# Editing a nanobody against a bacterial EthD domain-containing protein

The starting design is a 121-residue nanobody that sits against a helical stretch and neighboring strands of its target, a bacterial EthD domain-containing protein. All structures and binding effects here are computed estimates, untested by experiment.

Target sequence: MNLIVLYPQPENVEKFESDYSTHKKLLHDKMNIPMDQKPYTITKFLSGPNGKPQYFQMFTMPFNSAEELEKALSSPAMQEVAADANRISSGGAPTILIGKSS

Starting nanobody: QVQLQESGGGLEQPGGSLRLSCATSGVTSDLVSQGWYRQAPGKQRELVATFLLQDLPLYADFVEGRFTISRDNAKNTVYLQMNGLRPEDTAVYYCHASRLDRRIRRRLDYWGQGTQVTVSS

A model of the two together, with the target as the first chain:
Amino acid sequence: MNLIVLYPQPENVEKFESDYSTHKKLLHDKMNIPMDQKPYTITKFLSGPNGKPQYFQMFTMPFNSAEELEKALSSPAMQEVAADANRISSGGAPTILIGKSS
Amino acid sequence: QVQLQESGGGLEQPGGSLRLSCATSGVTSDLVSQGWYRQAPGKQRELVATFLLQDLPLYADFVEGRFTISRDNAKNTVYLQMNGLRPEDTAVYYCHASRLDRRIRRRLDYWGQGTQVTVSS
Repeated sequence: MNLIVLYPQPENVEKFESDYSTHKKLLHDKMNIPMDQKPYTITKFLSGPNGKPQYFQMFTMPFNSAEELEKALSSPAMQEVAADANRISSGGAPTILIGKSS
Repeated sequence: QVQLQESGGGLEQPGGSLRLSCATSGVTSDLVSQGWYRQAPGKQRELVATFLLQDLPLYADFVEGRFTISRDNAKNTVYLQMNGLRPEDTAVYYCHASRLDRRIRRRLDYWGQGTQVTVSS
């Protein structure tokens, strides 16, 4: 079960990258993830034949069950992380999706 | 305070259907999870379905598309439509809500009394 966060195109890419680096440290701190572990992936979208994509970046974090995902997303710690994601996303609020891999 | 009252449990045959209801009262503006858990004899209580962060439906894998969570905000009522019932669905089903108190940074959980669902062969 995957948590997916889509960030719209930021107003300033350099500032977003700097803010996101700090944001990742907050994620590790609040979710008790060791700094040498990365139980998530970050995908940056490339320009295609139709120009700049609607989204700049996708965050994907797998969870072993719906219950583990519920506990994480409803926690005070993740609410702080979510607030920070909104703060740094200058192009608009991030989109949150829940999905299953096949 | 959040108060939860379930109804709609009962005895059903395999392949049958039941609809559970949960009336919710009290302060609901800061709910971060609202839905259903179940506890079978000899097992731990487990998530069945919930509305996460007010409006994201989330289901346990064992649901396999058989159950649907829904909500009537005018009645402050959450429903669980259970179709394709199986003997392993036999459990006490609990309405659950959680609230995030941002002032004290704590998750507070509220539970109903439970309603028995029995699926016989």

Numbering runs sequentially along each chain, without an antibody scheme. In CDR1, the binder's V32 rests on target S74, and S33 hydrogen-bonds to target E70. The CDR2 leucines L52, L56 and L58 together cover target M1, A66, L69, E70, L73 and I98. In CDR3, L100 lies across target S75, P76 and Q79, while R105 and R107 form salt bridges with target E80 and E70, respectively. From the framework, L47 meets target A66 and E67, and D61 pairs with target K100.

## L100→I and R107→K

Both edits fall in CDR3, where L100 touches target S75, P76 and Q79, and R107 bonds to target E70 and S74. As long as this pair is included, the binder is predicted to outbind the starting design, and the mutant becomes the working design.

I100 keeps target P76 and Q79. K107 keeps the hydrogen bond to S74 but gives up the salt bridge, which therefore seems dispensable. The contacts do not explain the gain.

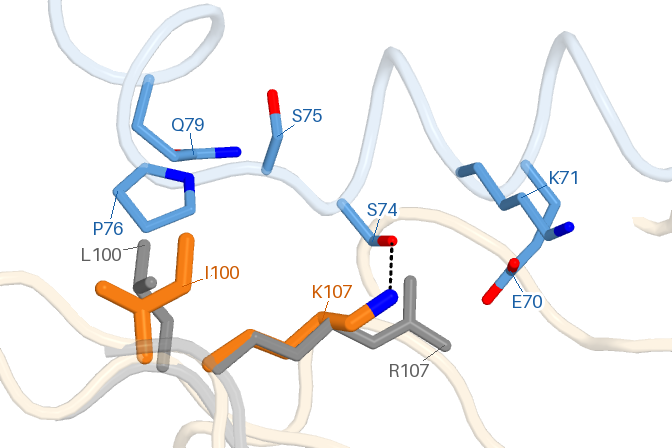
L100→I and R107→K near target E70, S74, P76 and Q79, with old side chains in gray, new ones in orange and target residues in blue. These views use one predicted model apiece and draw its polar contacts as dashes; only those that persist from model to model count as bonds in the text.

## L58→W and Y59→Q

In the working design's CDR2, L58 contacts target M1, A66 and E70, while Y59 grazes M1 and A66. The edits appear severely detrimental to predicted binding and are discarded.

No reliable pose emerges. Tryptophan may fit poorly here, or the loop may miss its tyrosine.

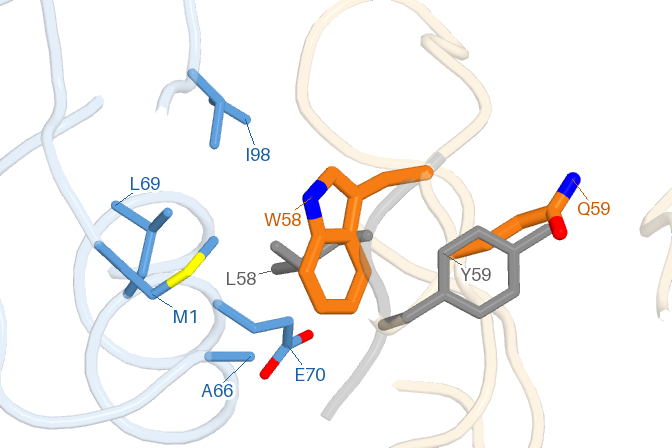
L58→W and Y59→Q beside target M1, A66, L69, E70 and I98.

## T50→L, L52→F and Y59→F

Within CDR2, T50 brushes target E70, L52 lies against E70 and L73, and Y59 skims M1 and A66. In the presence of these edits, modeled binding appears diminished, so the working design stands.

L50 presses on target E70 and F52 extends to L69 and I98, but the binder's L47 and L58 both lose target A66. Added bulk may displace neighboring residues, so more local contact need not mean a better interface.

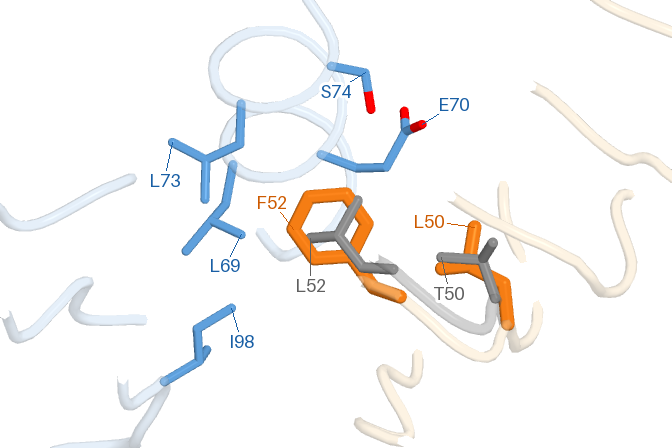
L52→F and T50→L among target L69, E70, L73 and I98.

## L58→F and H96→K

The binder's L58 rests on target M1, A66 and E70, and H96, in CDR3, only just reaches E70. Together, these changes sharply decrease predicted affinity, and neither is kept.

F58 gains target L69 and I98 but loses E70, with which K96 forms no salt bridge. The lysine may bring a charge into the interface without a partner, though either edit could be responsible.

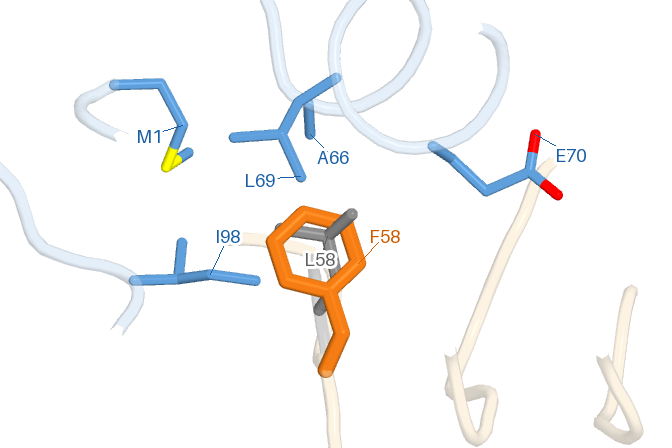
L58→F against target M1, A66, L69, E70 and I98.

## V32→A and S33→V

In CDR1, V32 touches target S74 and S33 hydrogen-bonds to target E70. This mutant looks like a step backward in the predictions and is set aside.

A32 makes no lasting contact. V33 touches target E70 but has no hydroxyl to offer its carboxylate. Either the lost packing or the lost bond could account for the decline.

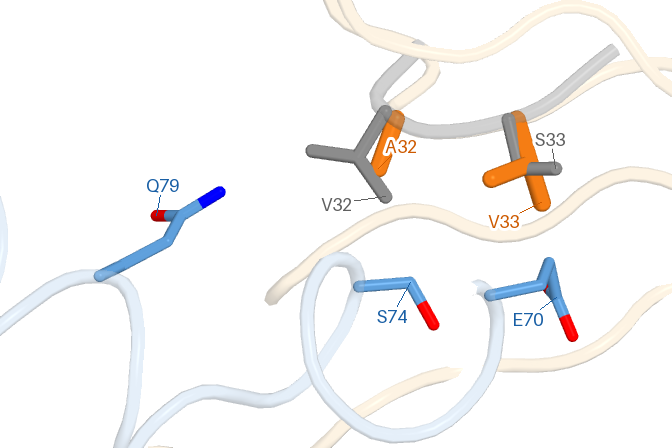
S33→V and V32→A near target E70, S74 and Q79.

## L52→V, L53→W and I104→L

The binder's L52 contacts target E70 and L73, L53 grazes L73 and Q79, and I104, in CDR3, has no steady partner. With these edits included, the binder is expected to outbind the working design, and all three are carried forward.

W53 spreads across target L73, M78, A82 and I96 and hydrogen-bonds to the backbone of L73. An indole suits such a site, offering a broad nonpolar face and an NH donor. V52 preserves the leucine's contacts, and L104 stays clear of the target. The tryptophan is the likeliest contributor, although this mutant does not isolate it.

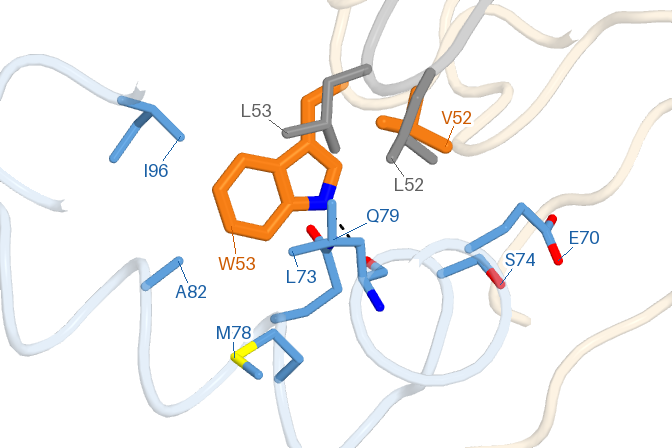
L53→W and L52→V with target E70, L73, M78, A82 and I96.

## V52→G and W53→V

The binder's V52 sits on target E70 and L73, beside W53 on its nonpolar patch. Shrinking both appears highly detrimental to computed binding, and the working design is retained.

G52 loses steady contact, while V53 touches only target L73 and lacks the backbone hydrogen bond. The edits probably leave the patch uncovered, and glycine may also loosen the loop.

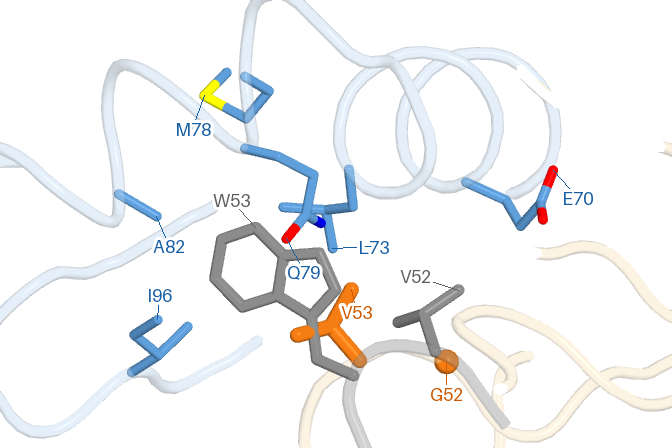
W53→V and V52→G near target E70, L73, M78, A82 and I96.

## V32→S, L58→Y and Y59→A

The binder's V32 touches target S74, L58 now covers L69, E70 and I98, and Y59 brushes M1 and A66. With these edits present, predicted binding appears essentially unaffected, and they are not adopted.

S32 still meets target S74. Y58 adds packing on M1 and A66 and hydrogen bonds involving the backbone at A66 and E70. However, the binder's W53 loses target A82, and its D109 approaches the like-charged target E70, so gains and losses may cancel. Position 58 can evidently accommodate a ring in this setting.

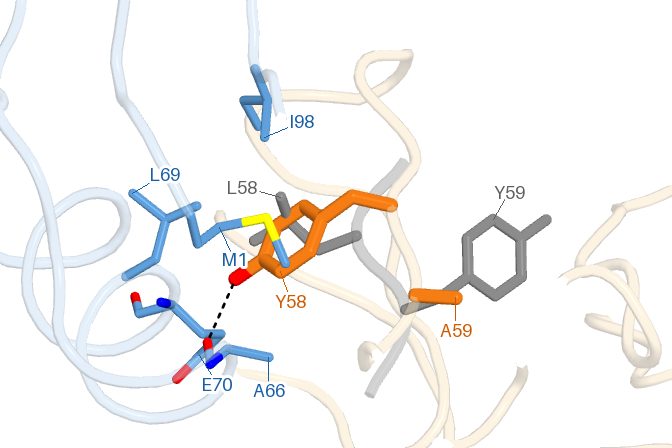
L58→Y and Y59→A beside target M1, A66, L69, E70 and I98.

## T50→H and W53→M

The binder's T50 now packs against target E70, while W53 spans L73, M78, A82 and I96. These changes leave predicted affinity about where it was, so the working design stays.

H50 keeps the contact with target E70, but M53 reaches only L73. Renewed packing of the binder's L58 on target M1 and A66 may compensate. The contacts do not fully explain this tolerance, but tryptophan is apparently not the only workable residue at 53.

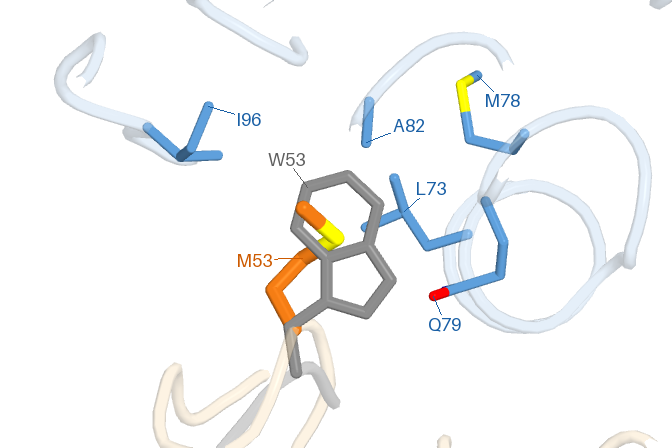
W53→M facing target L73, M78, A82 and I96.

## P57→L and L58→N

In CDR2, P57 has no steady contact, and L58 lies on target L69, E70 and I98. The mutant looks like an improvement in modeled binding and becomes the working design.

N58 rests on target A66 and hydrogen-bonds to its backbone and to E70. L57 merely grazes target I98. Nearby, the binder's T50 gains a hydrogen bond to E70 and L56 reaches target I96, although Y37 and K107 lose their bonds to target E70 and S74, respectively. A small amide may satisfy this partly polar site better than leucine, and removing proline may let the loop adjust.

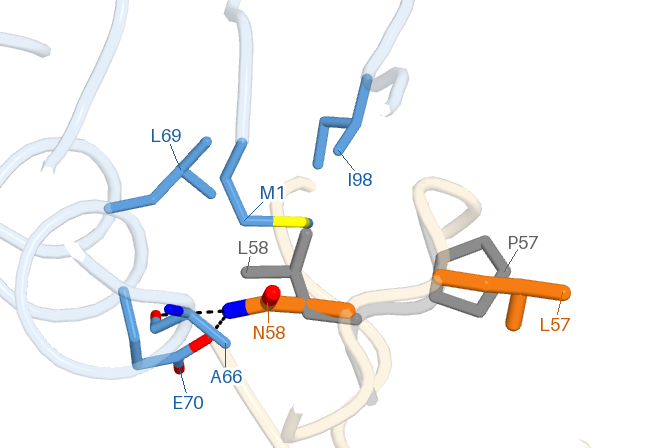
L58→N and P57→L near target A66, L69, E70 and I98.

## V52→L and N58→L

These edits restore starting residues where V52 contacts target E70 and L73 and N58 bonds to A66 and E70. As long as both are included, the binder is predicted to underperform the working design, so they are dropped.

L52 has the same partners as valine. L58 covers target M1, A66, L69, E70 and I98, but the asparagine's hydrogen bonds vanish, as does the bond from the binder's T50. Although Y37 and K107 recover theirs, the result suggests that the polar arrangement around N58 is worth more than broader packing.

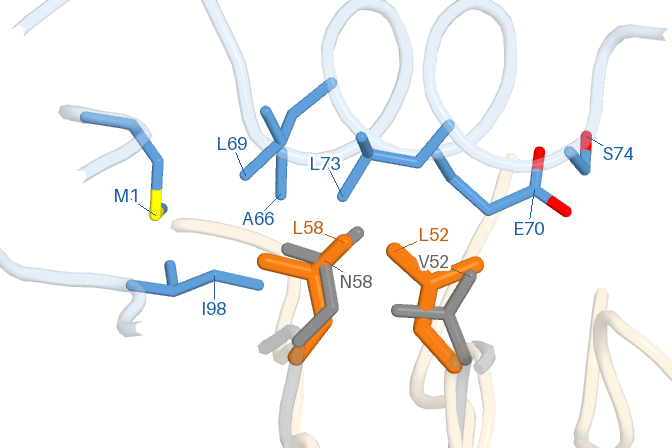
N58→L and V52→L among target A66, L69, E70, L73 and I98.

## S33→Y, L57→F and Y59→A

The binder's S33 hydrogen-bonds to target E70, L57 skims I98, and Y59 skims M1 and A66. The combination appears very damaging to predicted binding and is rejected.

The mutant has no dependable pose. Since A59 was tolerated in an earlier combination, suspicion falls on the new rings, particularly a tyrosine in the space that serine occupies beside target E70.

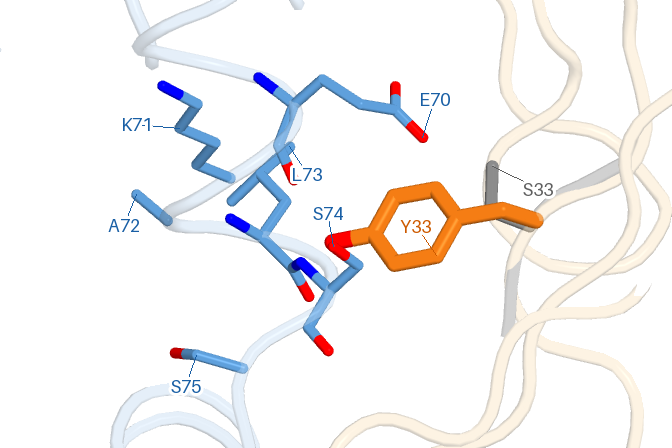
S33→Y, laid onto the working design's pose, near target E70, L73 and S74.

## V52→L, W53→F and N58→L

The binder's V52 touches target E70 and L73, W53 covers the patch around L73, and N58 bonds to A66 and E70. In the presence of these edits, computed binding appears greatly diminished, and none is kept.

F53 contacts only target L73 and cannot donate the backbone hydrogen bond. The two leucines alone produced a smaller decline, so the extra penalty points to W53→F. An aromatic ring by itself seems insufficient here.

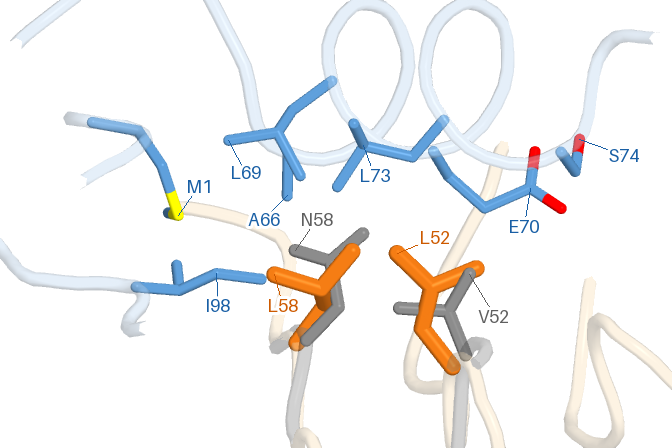
N58→L and V52→L beside target L69, E70, L73 and I98.

## W53→Y, Y59→D and I100→Y

The binder's W53 bonds to target L73 and packs around it, Y59 brushes M1 and A66, and I100 lies on S75, P76 and Q79. These changes steeply decrease expected affinity, leaving the working design in place.

No trustworthy pose is found. Tyrosine may reproduce neither the indole's bonding geometry nor isoleucine's compact fit, and aspartate adds a charge, but the effects cannot be separated.

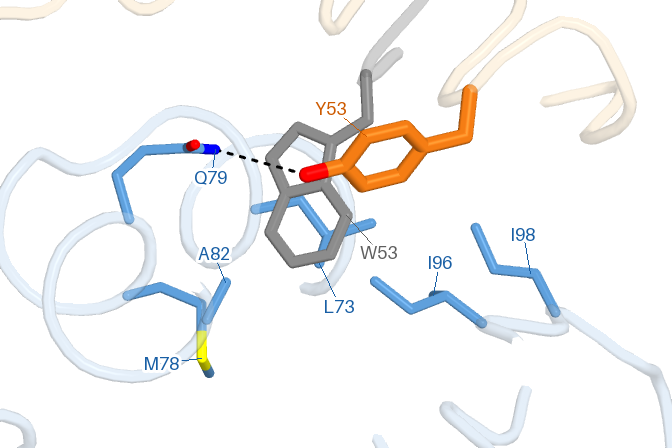
W53→Y near target L73, M78, A82 and I96.

## S33→D and T50→L

The binder's S33 and T50 both hydrogen-bond to target E70. This mutant looks like a large step backward in the predictions and is discarded.

Its pose is unresolved. Both hydroxyls are gone, and aspartate would place a negative charge beside the target's glutamate. Repulsion is a plausible cause, since an earlier mutant carrying L50 still settled on the target.

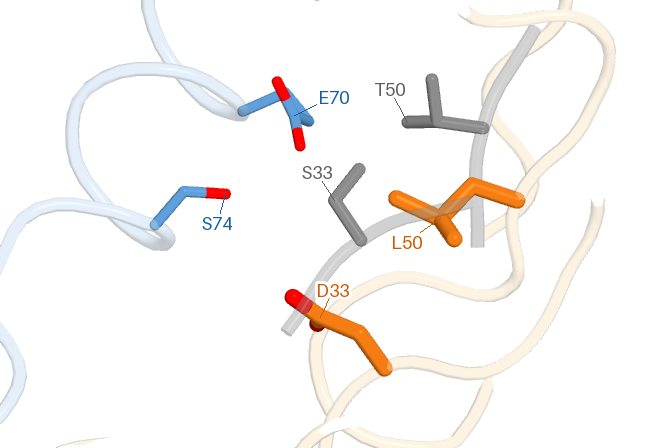
T50→L and S33→D beside target E70 and S74.

## Y59→V and R105→T

The binder's Y59 lightly touches target M1 and A66, and R105 now only grazes P76. With both edits included, the binder is predicted to fall far short of the working design, which is retained.

No convincing pose emerges, and such faint contacts do not explain why. Loop shape or overall charge may be involved.

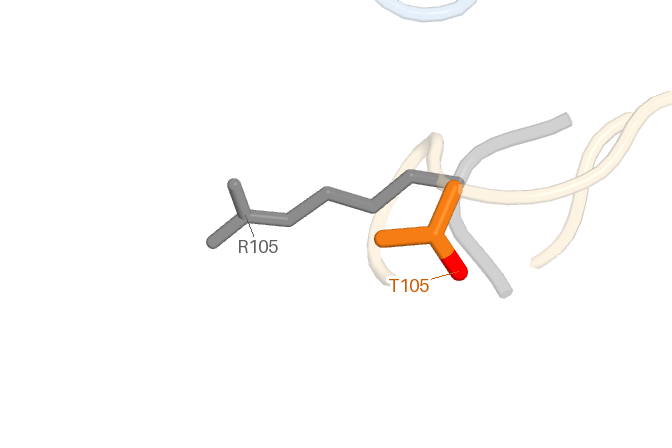
R105→T, laid onto the working design's pose, with no target residue close enough to be drawn.

## What the target wants from a binder

The best design carries L52→V, L53→W, P57→L, L58→N, L100→I, I104→L and R107→K. It is predicted to bind far better than the starting design, with a confidently modeled interface.

Final nanobody: QVQLQESGGGLEQPGGSLRLSCATSGVTSDLVSQGWYRQAPGKQRELVATFVWQDLLNYADFVEGRFTISRDNAKNTVYLQMNGLRPEDTAVYYCHASRIDRRLRRKLDYWGQGTQVTVSS

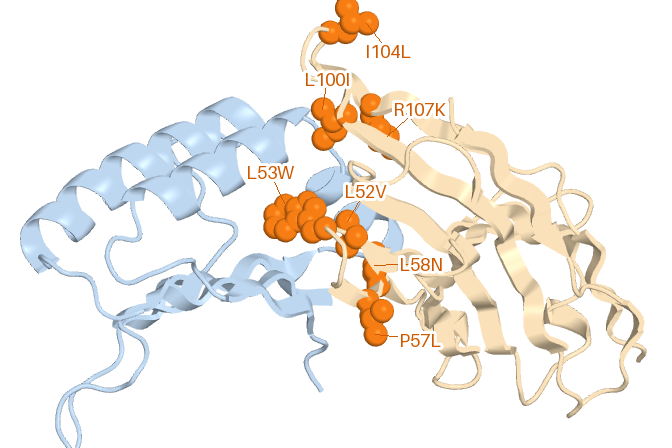
The final complex, with the target in pale blue, the binder in pale orange and side chains that differ from the start as orange spheres.

The predictions favor small, neutral hydrogen-bond donors around target E70: the binder's S33, T50 and N58, with N58 also bonding to the backbone of target A66. On the nonpolar patch formed by target L73, M78, A82 and I96, they favor W53 beside a compact V52, although methionine at 53 holds level when paired with H50.

Around this core, the binder's L56 covers target I96 and I98, I100 rests on S75, P76 and Q79, and V32 and K107 meet S74. The framework contributes L47 against target E67 and E70, and D61 in a salt bridge with target K100.

The predictions argue against bulky or acidic residues at binder position 33, phenylalanine at 53, shrinking 52 and 53 together, and crowding 50 and 52 with larger hydrophobic side chains. Even lightly engaged residues such as Y59 and R105 deserve caution. Because the edits come in groups, most of these preferences are inferences, but they suggest that well-placed hydrogen bonds and a snug fit serve this target better than added bulk.